# Substitutions in a helical minibinder against a Chloroflexota histidine kinase domain

The target is a Chloroflexota protein containing a signal transduction histidine kinase dimerisation/phosphoacceptor domain, and the sequence used may be just one domain of it. The site lies along its helices, where a long strip of hydrophobic side chains is bordered by polar and charged ones.

Target sequence: MPDRTREEWQQRFQEAPDEELIRLLVHDLRGPLTGLISATRLLSTEQTNAEQIRELGQILHRAAHNMELILEAVLEQDRSRRSHLPDDHA

Starting binder, 81 residues: DSLLEALLSLAKYLRELAEELTDIADETSDTTTDETRDEIVGILESIVVTIIYVLVSIIAQLYEIRRRRRRRRRWRRRRRR

A model of the two together, with the target as the first chain:
């Protein structure tokens, strides 16, 4: 499965214009978020055995990890590009 | 920016919960710890809803600011020309 690496996420957001940074964040989080929603919904069904729990746990882990990488890359850029305006901290 | 850090903390917690869920599946047969699984799923659902709410809040704030500025500028240009 072709997940982006930490470095590939970093480069993507380094190349993004300031105006696009949050828009790209929201766009890129859609995949991991869909995975989280789907796996959580399946775990909520009455029929989840140990094999299914393992598989859904792996799906959750992959989605959460990808979210971490995306958010870390965006936060790194947000801090780096911020000048000195306190309003950006709200 | 504190919202983005909150999202990152939630994502890290989700990863830890996913690891706990996998550990439970590795350790148990089909019959054990239904109460523990249900508790973890409840927490997962709450975190997912919270993430969605934060994202929607960010999107709404961004779109409202851009819509107001763009709409005001275009109306003034058209009326004044």
């Amino acid at each position: 499965m072709p997940d982006r690496t930490r470095e590939e996420w970093q480069q993507r957001f380094q190349e993004a214009p300031d105006e696009e940074l949050i828009r790209l964040l929201v766009h890129d989080l859609r995949g991991p978020l869909t995975g989280l929603i789907s796996a959580t919904r399946l775990l909520s069904t009455e029929q989840t055995n140990a094999e299914q729990i393992r598989e859904l746990g792996q799906i959750l882990h992959r989605a959460a990890h990808n979210m971490e990488l995306i958010l870390e890359a965006v936060l790194e850029q947000d801090r780096s590009r911020r000048s000195h305006l306190p309003d950006d901290h709200a | 920016d504190s919202l983005l850090e909150a999202l990152l903390s939630l994502a890290k917690y989700l990863r830890e919960l996913a690891e706990e869920l996998t550990d439970i599946a590795d350790e148990t047969s089909d019959t054990t710890t239904d109460e523990t699984r249900d508790e973890i799923v409840g927490i997962l659902e709450s975190i997912v809803v919270t993430i969605i709410y934060v994202l929607v809040s960010i999107i709404a704030q961004l779109y409202e600011i851009r819509r107001r500025r763009r709409r005001r500028r275009r109306w003034r240009r058209r009326r004044r020309r």

Every structure and binding effect described here was predicted by computation, and none was measured.

The starting binder laid two helices along the site. A script chose the substitutions, and each variant was built on and compared with the parent, meaning the best design up to that point.

## Leu7→Ala + Val48→Arg + Arg66→Lys

The Leu7→Ala + Val48→Arg + Arg66→Lys variant was predicted to bind far worse, and no reliable complex emerged. In the parent, Leu7 in helix 1 rested on target Leu71, Val48 in helix 2 grazed target Leu36, Ile37 and Thr40, and Arg66 had no steady partner. Shortening the leucine or putting a charge beside that nonpolar patch could each have hurt, but their effects could not be separated.

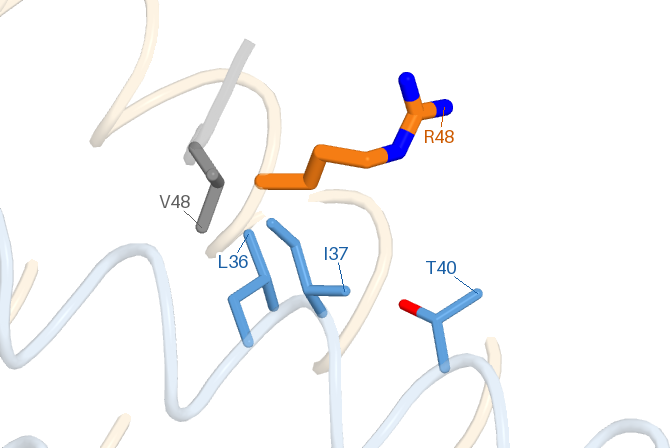
Val48→Arg beside target Leu36, Ile37 and Thr40, with the old side chain gray, the new one orange and target residues blue. Throughout, dashed lines are the polar contacts of just the one model drawn; the text follows the consensus of the predictions, so the two can differ.

## Leu4→Arg + Glu5→Phe + Leu21→Arg

Modelling Leu4→Arg + Glu5→Phe + Leu21→Arg suggested much poorer binding, with no dependable pose. Leu4 and Glu5 had touched target Leu75, with Glu5 also forming a salt bridge to target Arg79. Further along helix 1, the binder's Leu21 had covered target Leu43 and Ile53. Together the substitutions removed an ion pair and placed charges at hydrophobic contacts near both ends of the helix, a plausible cause of the loss.

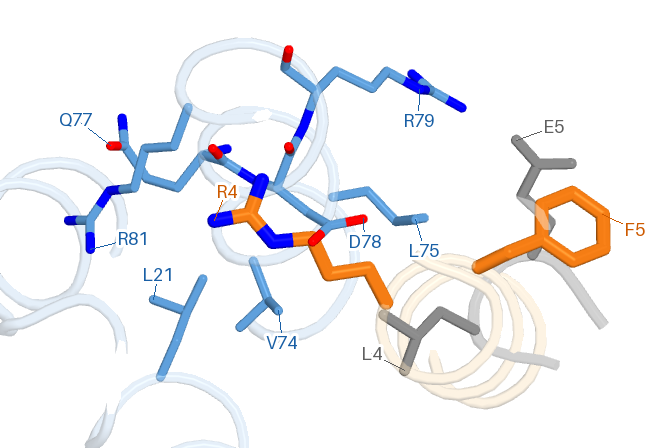
Leu4→Arg + Glu5→Phe, overlaid on the parent's pose, near target Val74, Leu75, Asp78 and Arg79.

## Leu8→Arg

Leu8→Arg alone made the binder's predicted binding far worse and left its placement uncertain. Leu8 had nestled among target Glu68, Leu71, Glu72 and Leu75. The glutamates might seem to invite an arginine, but the result suggests that covering the leucines with a nonpolar side chain mattered more.

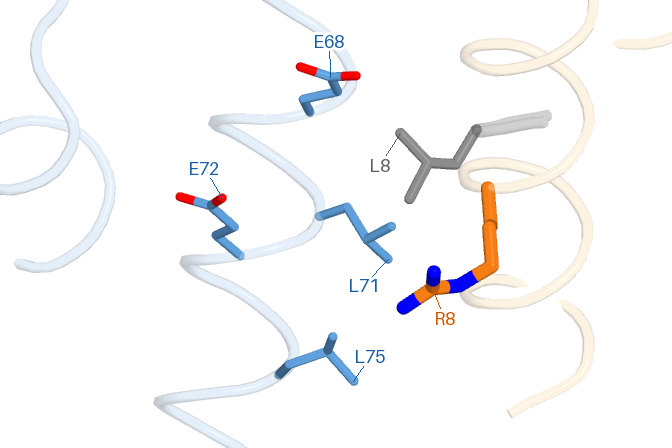
Leu8→Arg among target Glu68, Leu71, Glu72 and Leu75.

## Lys12→His

The Lys12→His variant was predicted to associate less readily than the parent. Lys12 in helix 1 had lain against target Glu68, and histidine kept that contact and added a hydrogen bond. Elsewhere, binder Glu19 lost target His61, binder Leu21 traded target Leu43 for Gly57, and binder Leu44 reached target Leu60. Histidine is mostly uncharged at neutral pH, so the new bond may not have repaid the loss of positive charge beside an acidic patch.

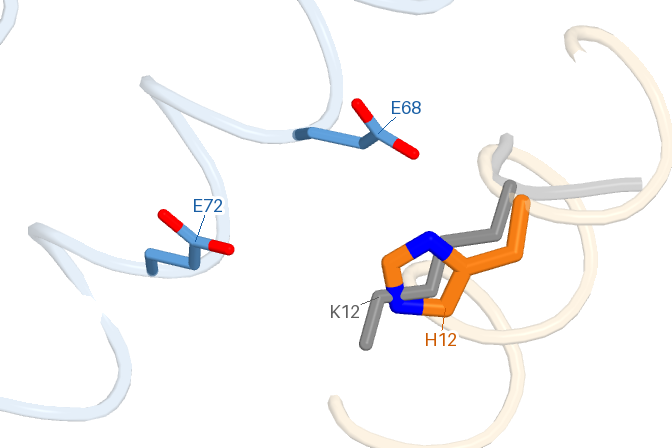
Lys12→His next to target Glu68 and Glu72.

## Leu55→Tyr

Relative to the parent, Leu55→Tyr probably bound better, according to the prediction. Leu55 in helix 2 had only brushed target Leu29 and Leu33. Tyrosine settled against both, reached target Val26 and hydrogen-bonded to that residue's backbone. The ring apparently filled spare hydrophobic space while its hydroxyl found a polar partner.

Other contacts shifted too: binder Leu4, Leu7 and Leu44 picked up target Leu25, Met67 and Leu60 respectively, while some packing on target Thr40, Leu43 and Ser44 was lost. This variant became the parent.

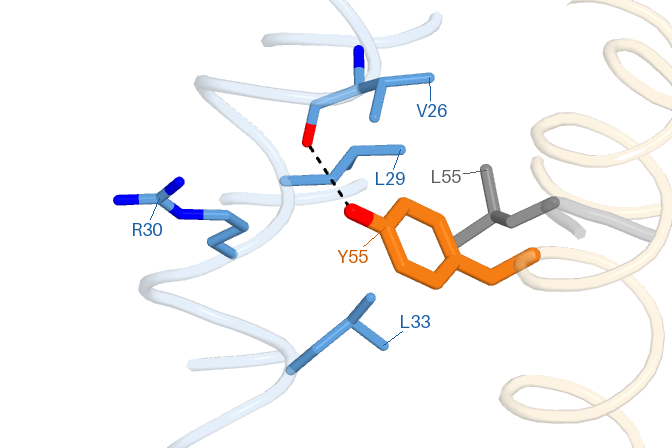
Leu55→Tyr with target Val26, Leu29, Arg30 and Leu33.

## Arg15→Asn + Val48→His + Ile58→Val

In the Arg15→Asn + Val48→His + Ile58→Val variant, the modelled hold on the target was far weaker. Arg15 in helix 1 had leaned on target His61 and formed a salt bridge with target Glu68. Asparagine hydrogen-bonded to His61 and touched target Ala64, but gave up the bridge. In helix 2, His48 lost valine's packing on target Leu36 and Thr40, while Val58 met target Val26, which isoleucine had only skimmed. The lost bridge and nonpolar packing likely outweighed these gains.

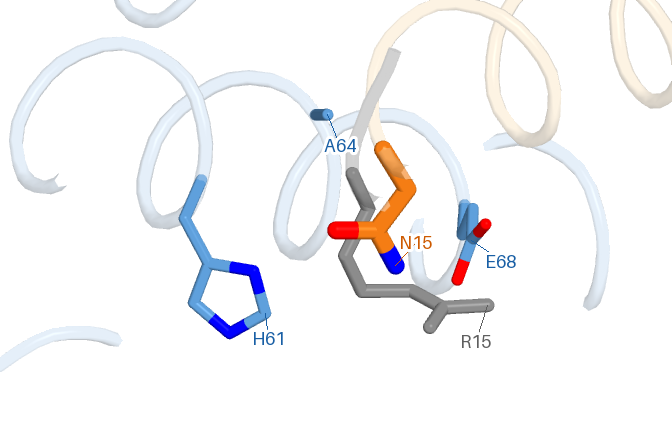
Arg15→Asn facing target His61, Ala64 and Glu68.

## Leu7→Ala + Ala11→Ile + Ala18→Phe

The Leu7→Ala + Ala11→Ile + Ala18→Phe variant was computed to bind far worse and had no trustworthy pose. All three positions faced the target from helix 1: Leu7 against Met67 and Leu71, Ala11 loosely near Ala64, Met67 and Glu68, and Ala18 against Gly57, Leu60 and His61. Each replacement was still nonpolar, which points to shape as the trouble without identifying the position responsible.

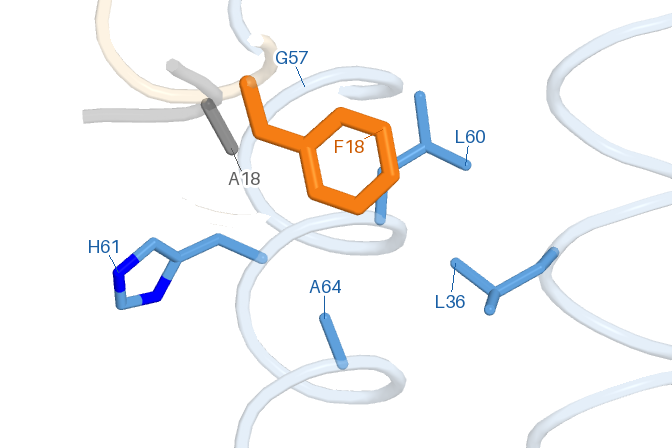
Ala18→Phe near target Leu36, Gly57, Leu60, His61 and Ala64.

## Ala11→Arg + Ser29→Ala + Tyr55→Asp

The calculation for Ala11→Arg + Ser29→Ala + Tyr55→Asp suggested much poorer binding, and the binder could not be placed with confidence. Ser29, in the loop, had made no lasting target contact, so the other substitutions were the likelier causes. Aspartate replaced the ring lying on target Val26, Leu29 and Leu33 with a short, charged group, and arginine introduced a long, charged one near target Ala64 and Met67.

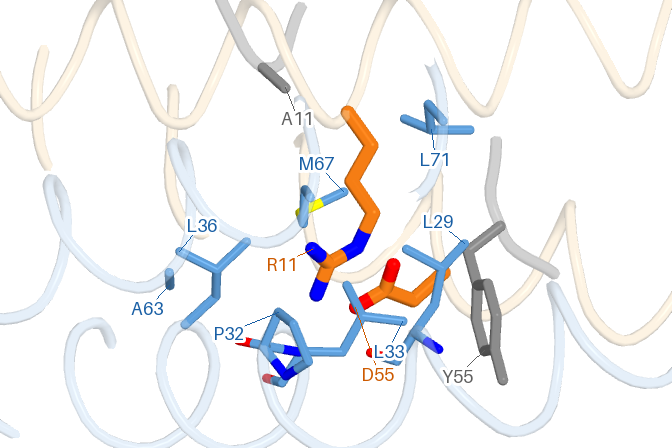
Tyr55→Asp + Ala11→Arg, overlaid on the parent's pose, near target Leu29, Leu33, Leu36, Met67 and Leu71.

## Ala18→Phe

On its own, Ala18→Phe made the binder far worse in predicted binding. Alanine had fitted against target Gly57, Leu60 and His61, whereas phenylalanine kept only His61. Binder Glu19 also lost target His61 and binder Leu44 lost target Leu60, though binder Glu45 gained a hydrogen bond to target Ser44. The helices seem to approach closely here, so a large ring may have disturbed their fit.

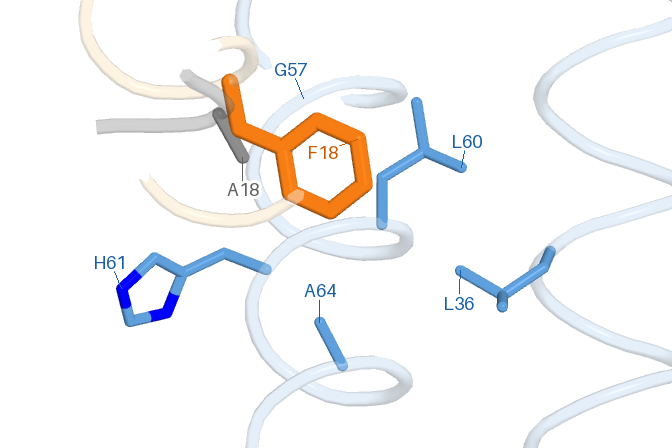
Ala18→Phe opposite target Gly57, Leu60 and His61.

## Glu5→Phe + Lys12→Ala + Asp26→Ile

The Glu5→Phe + Lys12→Ala + Asp26→Ile variant was expected to associate far less readily than the parent, and its pose was unresolved. Glu5 had touched target Leu75, Lys12 had touched target Glu68, and Asp26 had formed a salt bridge with target Arg54. Making all three helix 1 residues nonpolar probably sacrificed useful charge pairing along the edge of the site, though no single one could be blamed.

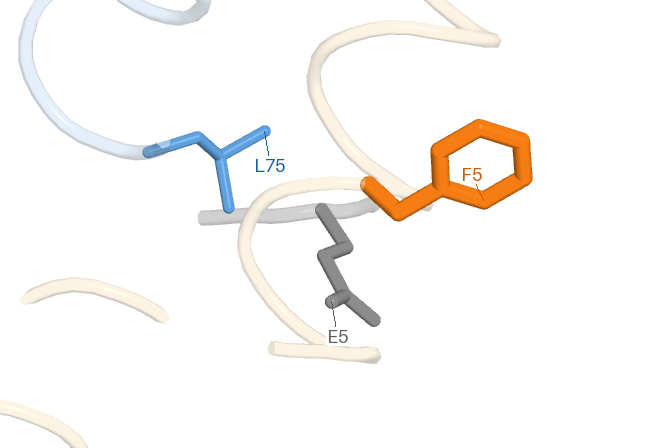
Glu5→Phe beside target Leu75.

## Ala11→Leu + Leu14→Phe + Leu62→Phe

Compared with the parent, Ala11→Leu + Leu14→Phe + Leu62→Phe was predicted to bind better. Leu11 made real contact with target Ala64 and Met67, which alanine had hardly reached. Phe14, a turn further along helix 1, kept target Leu36 and exchanged target Ala64 for Leu60. In helix 2, Phe62 kept target Arg23 and added target Ile22.

Around them, binder Leu4 gained target Leu71, Arg15 gained target His65 and Leu21 regained target Leu43. Binder Leu7 left target Met67, Leu8 left target Leu75, and Glu19 lost its hydrogen bond to target His61. Larger nonpolar side chains seem to have filled the interface more completely, but the credit belongs to the set. All three were carried into the new parent.

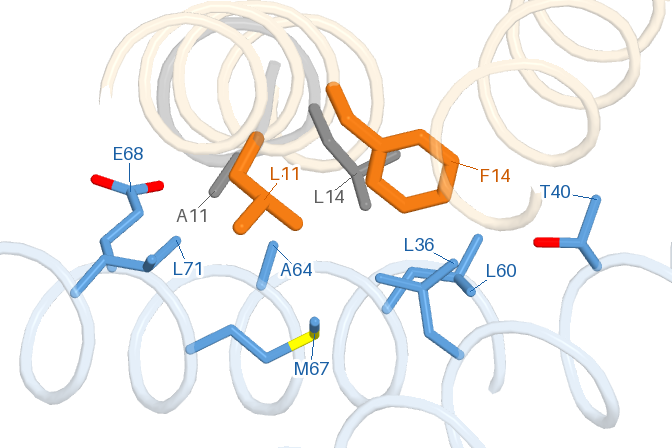
Leu14→Phe + Ala11→Leu against target Leu36, Leu60, Ala64 and Met67.

## Leu7→Ala + Ala18→Phe + Ile65→Val

With Leu7→Ala + Ala18→Phe + Ile65→Val, the computed hold on the target was far weaker, and no convincing complex formed. Leu7 had covered target Leu71 and Ala18 had met target Leu60 and His61, while Ile65 in helix 2 had no regular partner. The likeliest explanation was helix 1 losing bulk at one contact and gaining it at a tight one.

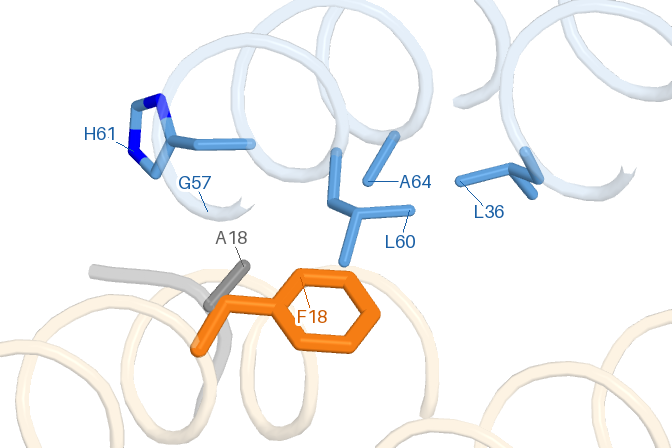
Ala18→Phe near target Gly57, Leu60, His61 and Ala64.

## Ala18→Phe on the parent carrying Leu11, Phe14 and Phe62

The Ala18→Phe variant of this parent was predicted to bind worse, a smaller setback than on the earlier parent. The ring kept target Leu60, left His61 and reached Leu43 and Gly57. Binder Lys12, Arg15 and Ala25 lost contact with target Glu68, His65 and Arg54 respectively, although new packing appeared on target Ile37, Ala50 and, through binder Leu11, Glu68. Accommodating the ring apparently cost more along the helix than its contacts returned.

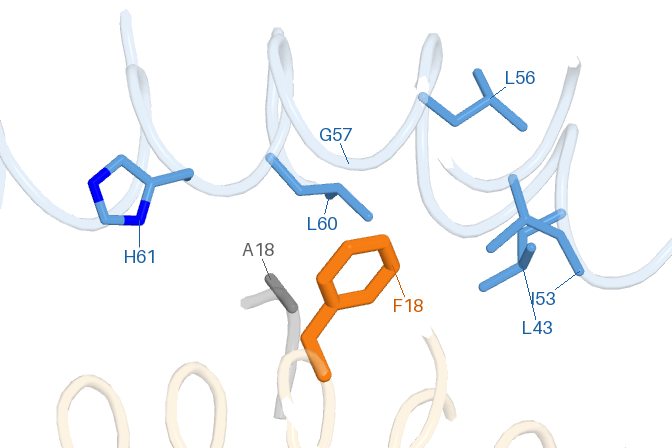
Ala18→Phe among target Leu43, Ile53, Gly57, Leu60 and His61.

## Ile65→Val

Modelling Ile65→Val suggested essentially unchanged binding. Neither side chain at this helix 2 position made steady contact with the target, so removing a methyl group presumably had little to disturb. That also made it an unlikely cause of the loss seen with Leu7→Ala + Ala18→Phe + Ile65→Val. The parent kept isoleucine.

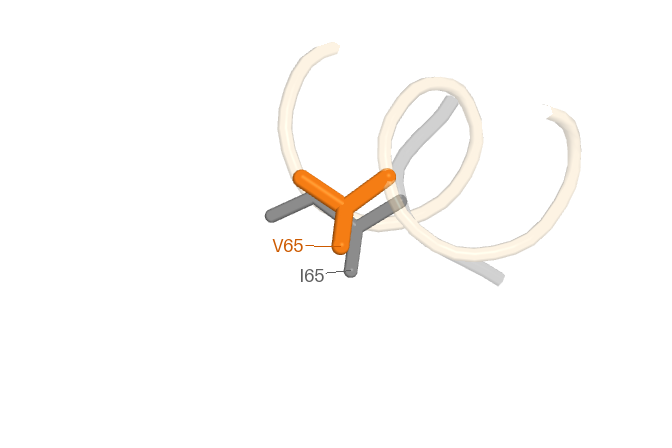
Ile65→Val, with no target residue close enough to be drawn.

## Leu4→Val + Arg15→Asp + Ala18→Phe

Leu4→Val + Arg15→Asp + Ala18→Phe made predicted binding far worse. Val4 kept target Leu71 and Leu75 but lost Leu25, and Phe18 moved from target Leu60 and His61 to Gly57 and Leu60. Arg15 had stretched across target His61, Ala64 and His65 to pair with Glu68, whereas aspartate put a negative charge close to that glutamate. Binder Lys12 lost Glu68 too. The drop exceeded that of Ala18→Phe alone on this parent, plausibly because attraction had become repulsion.

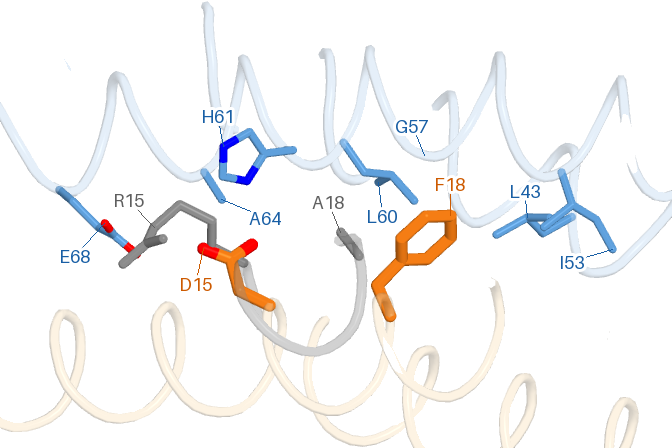
Arg15→Asp + Ala18→Phe facing target Gly57, Leu60, His61, Ala64 and Glu68.

## Leu4→Ala + Val48→Glu + Ile58→Leu

The Leu4→Ala + Val48→Glu + Ile58→Leu variant was modelled as associating far less readily, with no settled binding mode. Leu4 had spanned target Leu25, Leu71 and Leu75, a reach alanine lacks. Glutamate put a charge where Val48 had met target Leu36 and Thr40. Both seem stronger suspects than the conservative substitution of Ile58, which had lain only at the fringe of target Ile22 and Val26.

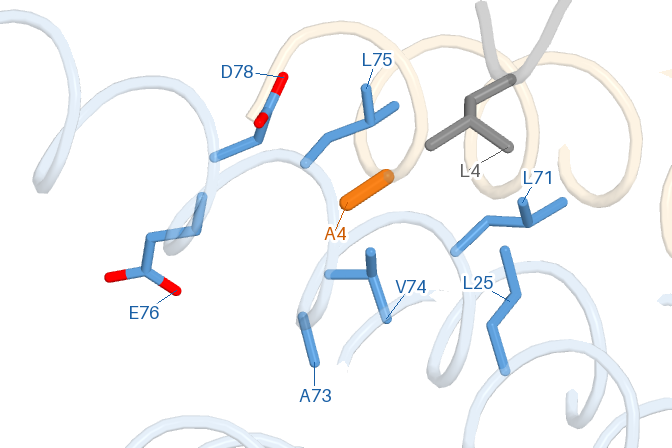
Leu4→Ala, overlaid on the parent's pose, near target Leu25, Leu71, Val74 and Leu75.

## Leu4→Arg + Leu8→Asn + Leu21→Pro

Against the parent, Leu4→Arg + Leu8→Asn + Leu21→Pro was expected to bind far worse, and it gave no credible pose. Leu4 and Leu8 had shared the patch around target Leu71, and binder Leu21 had rested on target Leu43 and Ile53. Charged and polar replacements probably covered the first patch poorly. Proline, lacking a backbone amide hydrogen, may also have distorted helix 1.

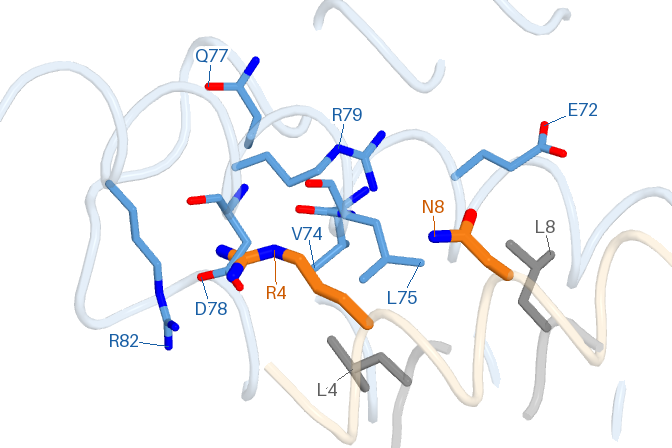
Leu4→Arg + Leu8→Asn, overlaid on the parent's pose, near target Glu72, Val74, Leu75 and Asp78.

## Glu5→Gln + Ala18→Arg + Arg37→Lys

In the Glu5→Gln + Ala18→Arg + Arg37→Lys variant, the predicted hold was much weaker and the binder's position uncertain. Glu5 had touched target Leu75 and Arg37 in helix 2 had touched target Ile53, and both received fairly similar side chains. Arginine in place of Ala18, against target Leu60 and His61, was the drastic change. It was not isolated, but the result fitted the idea that this position has little room.

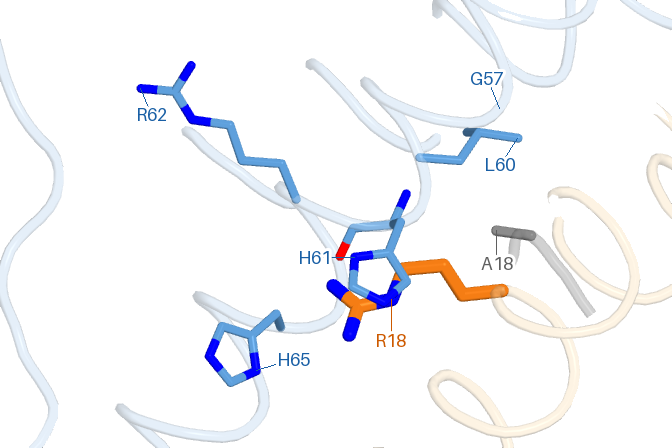
Ala18→Arg, overlaid on the parent's pose, near target Gly57, Leu60, His61 and His65.

## Leu4→Val + Arg15→Lys + Arg37→Ile

The Leu4→Val + Arg15→Lys + Arg37→Ile variant was predicted to bind about as well as the parent. Lys15 preserved arginine's packing and its salt bridge with target Glu68, and added a hydrogen bond to target His65. Binder Lys12 gained a backbone hydrogen bond with Glu68. Ile37 still touched target Ile53, while Val4 kept only target Leu75. Retaining the positive charge at position 15 probably helped, although gains and losses could have cancelled. The parent was kept.

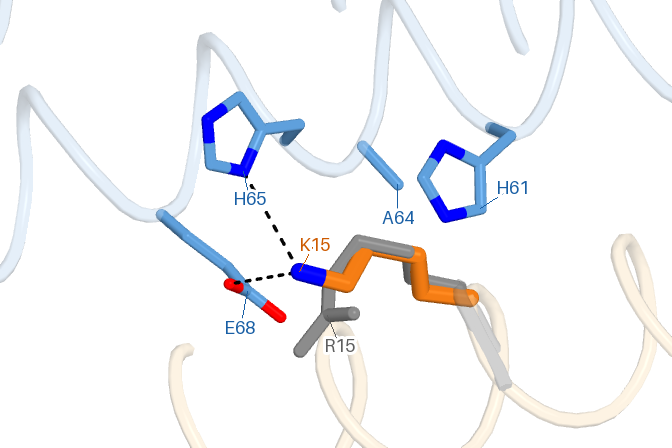
Arg15→Lys alongside target His61, Ala64, His65 and Glu68.

## The final design and what this target wants

The best design overall carried Ala11→Leu + Leu14→Phe + Leu55→Tyr + Leu62→Phe. It was predicted to bind far better than the starting binder, with a confidently modelled interface.

Final binder: DSLLEALLSLLKYFRELAEELTDIADETSDTTTDETRDEIVGILESIVVTIIYVYVSIIAQFYEIRRRRRRRRRWRRRRRR

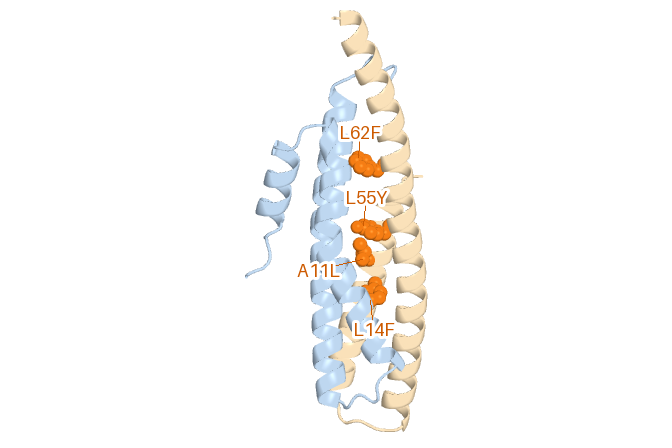
The whole final complex, with the target pale blue, the binder pale orange and side chains that differ from the start shown as orange spheres.

The predictions favored a continuous nonpolar face on both binder helices. In helix 1, Leu4, Leu7 and Leu8 covered the region around target Leu71, Leu11 and Phe14 met target Met67, Leu36 and Leu60, and Leu21 met target Leu43 and Ile53. In helix 2, Val48 lay on target Leu36 and Thr40, and Phe62 on target Ile22 and Arg23. The clearest single gain was Tyr55, with its ring on target Val26, Leu29 and Leu33 and a hydrogen bond to the backbone.

At the edges, the predictions favored complementary charge: lysine at binder position 12 and arginine or lysine at 15, facing target Glu68 and Glu72. Binder Asp26 paired with target Arg54, though it was never tested alone. Binder position 18, against target Leu60 and His61, did best as a small alanine, while position 65 accepted valine as readily as isoleucine.

The predictions argued against bulk at binder position 18 and against arginine at 8. With less certainty, since these came in combinations, they also disfavored an acid at 15, shrinking 4 or 7 to alanine, proline at 21, and charged or polar side chains at 4, 11, 21, 48 or the aromatic position 55.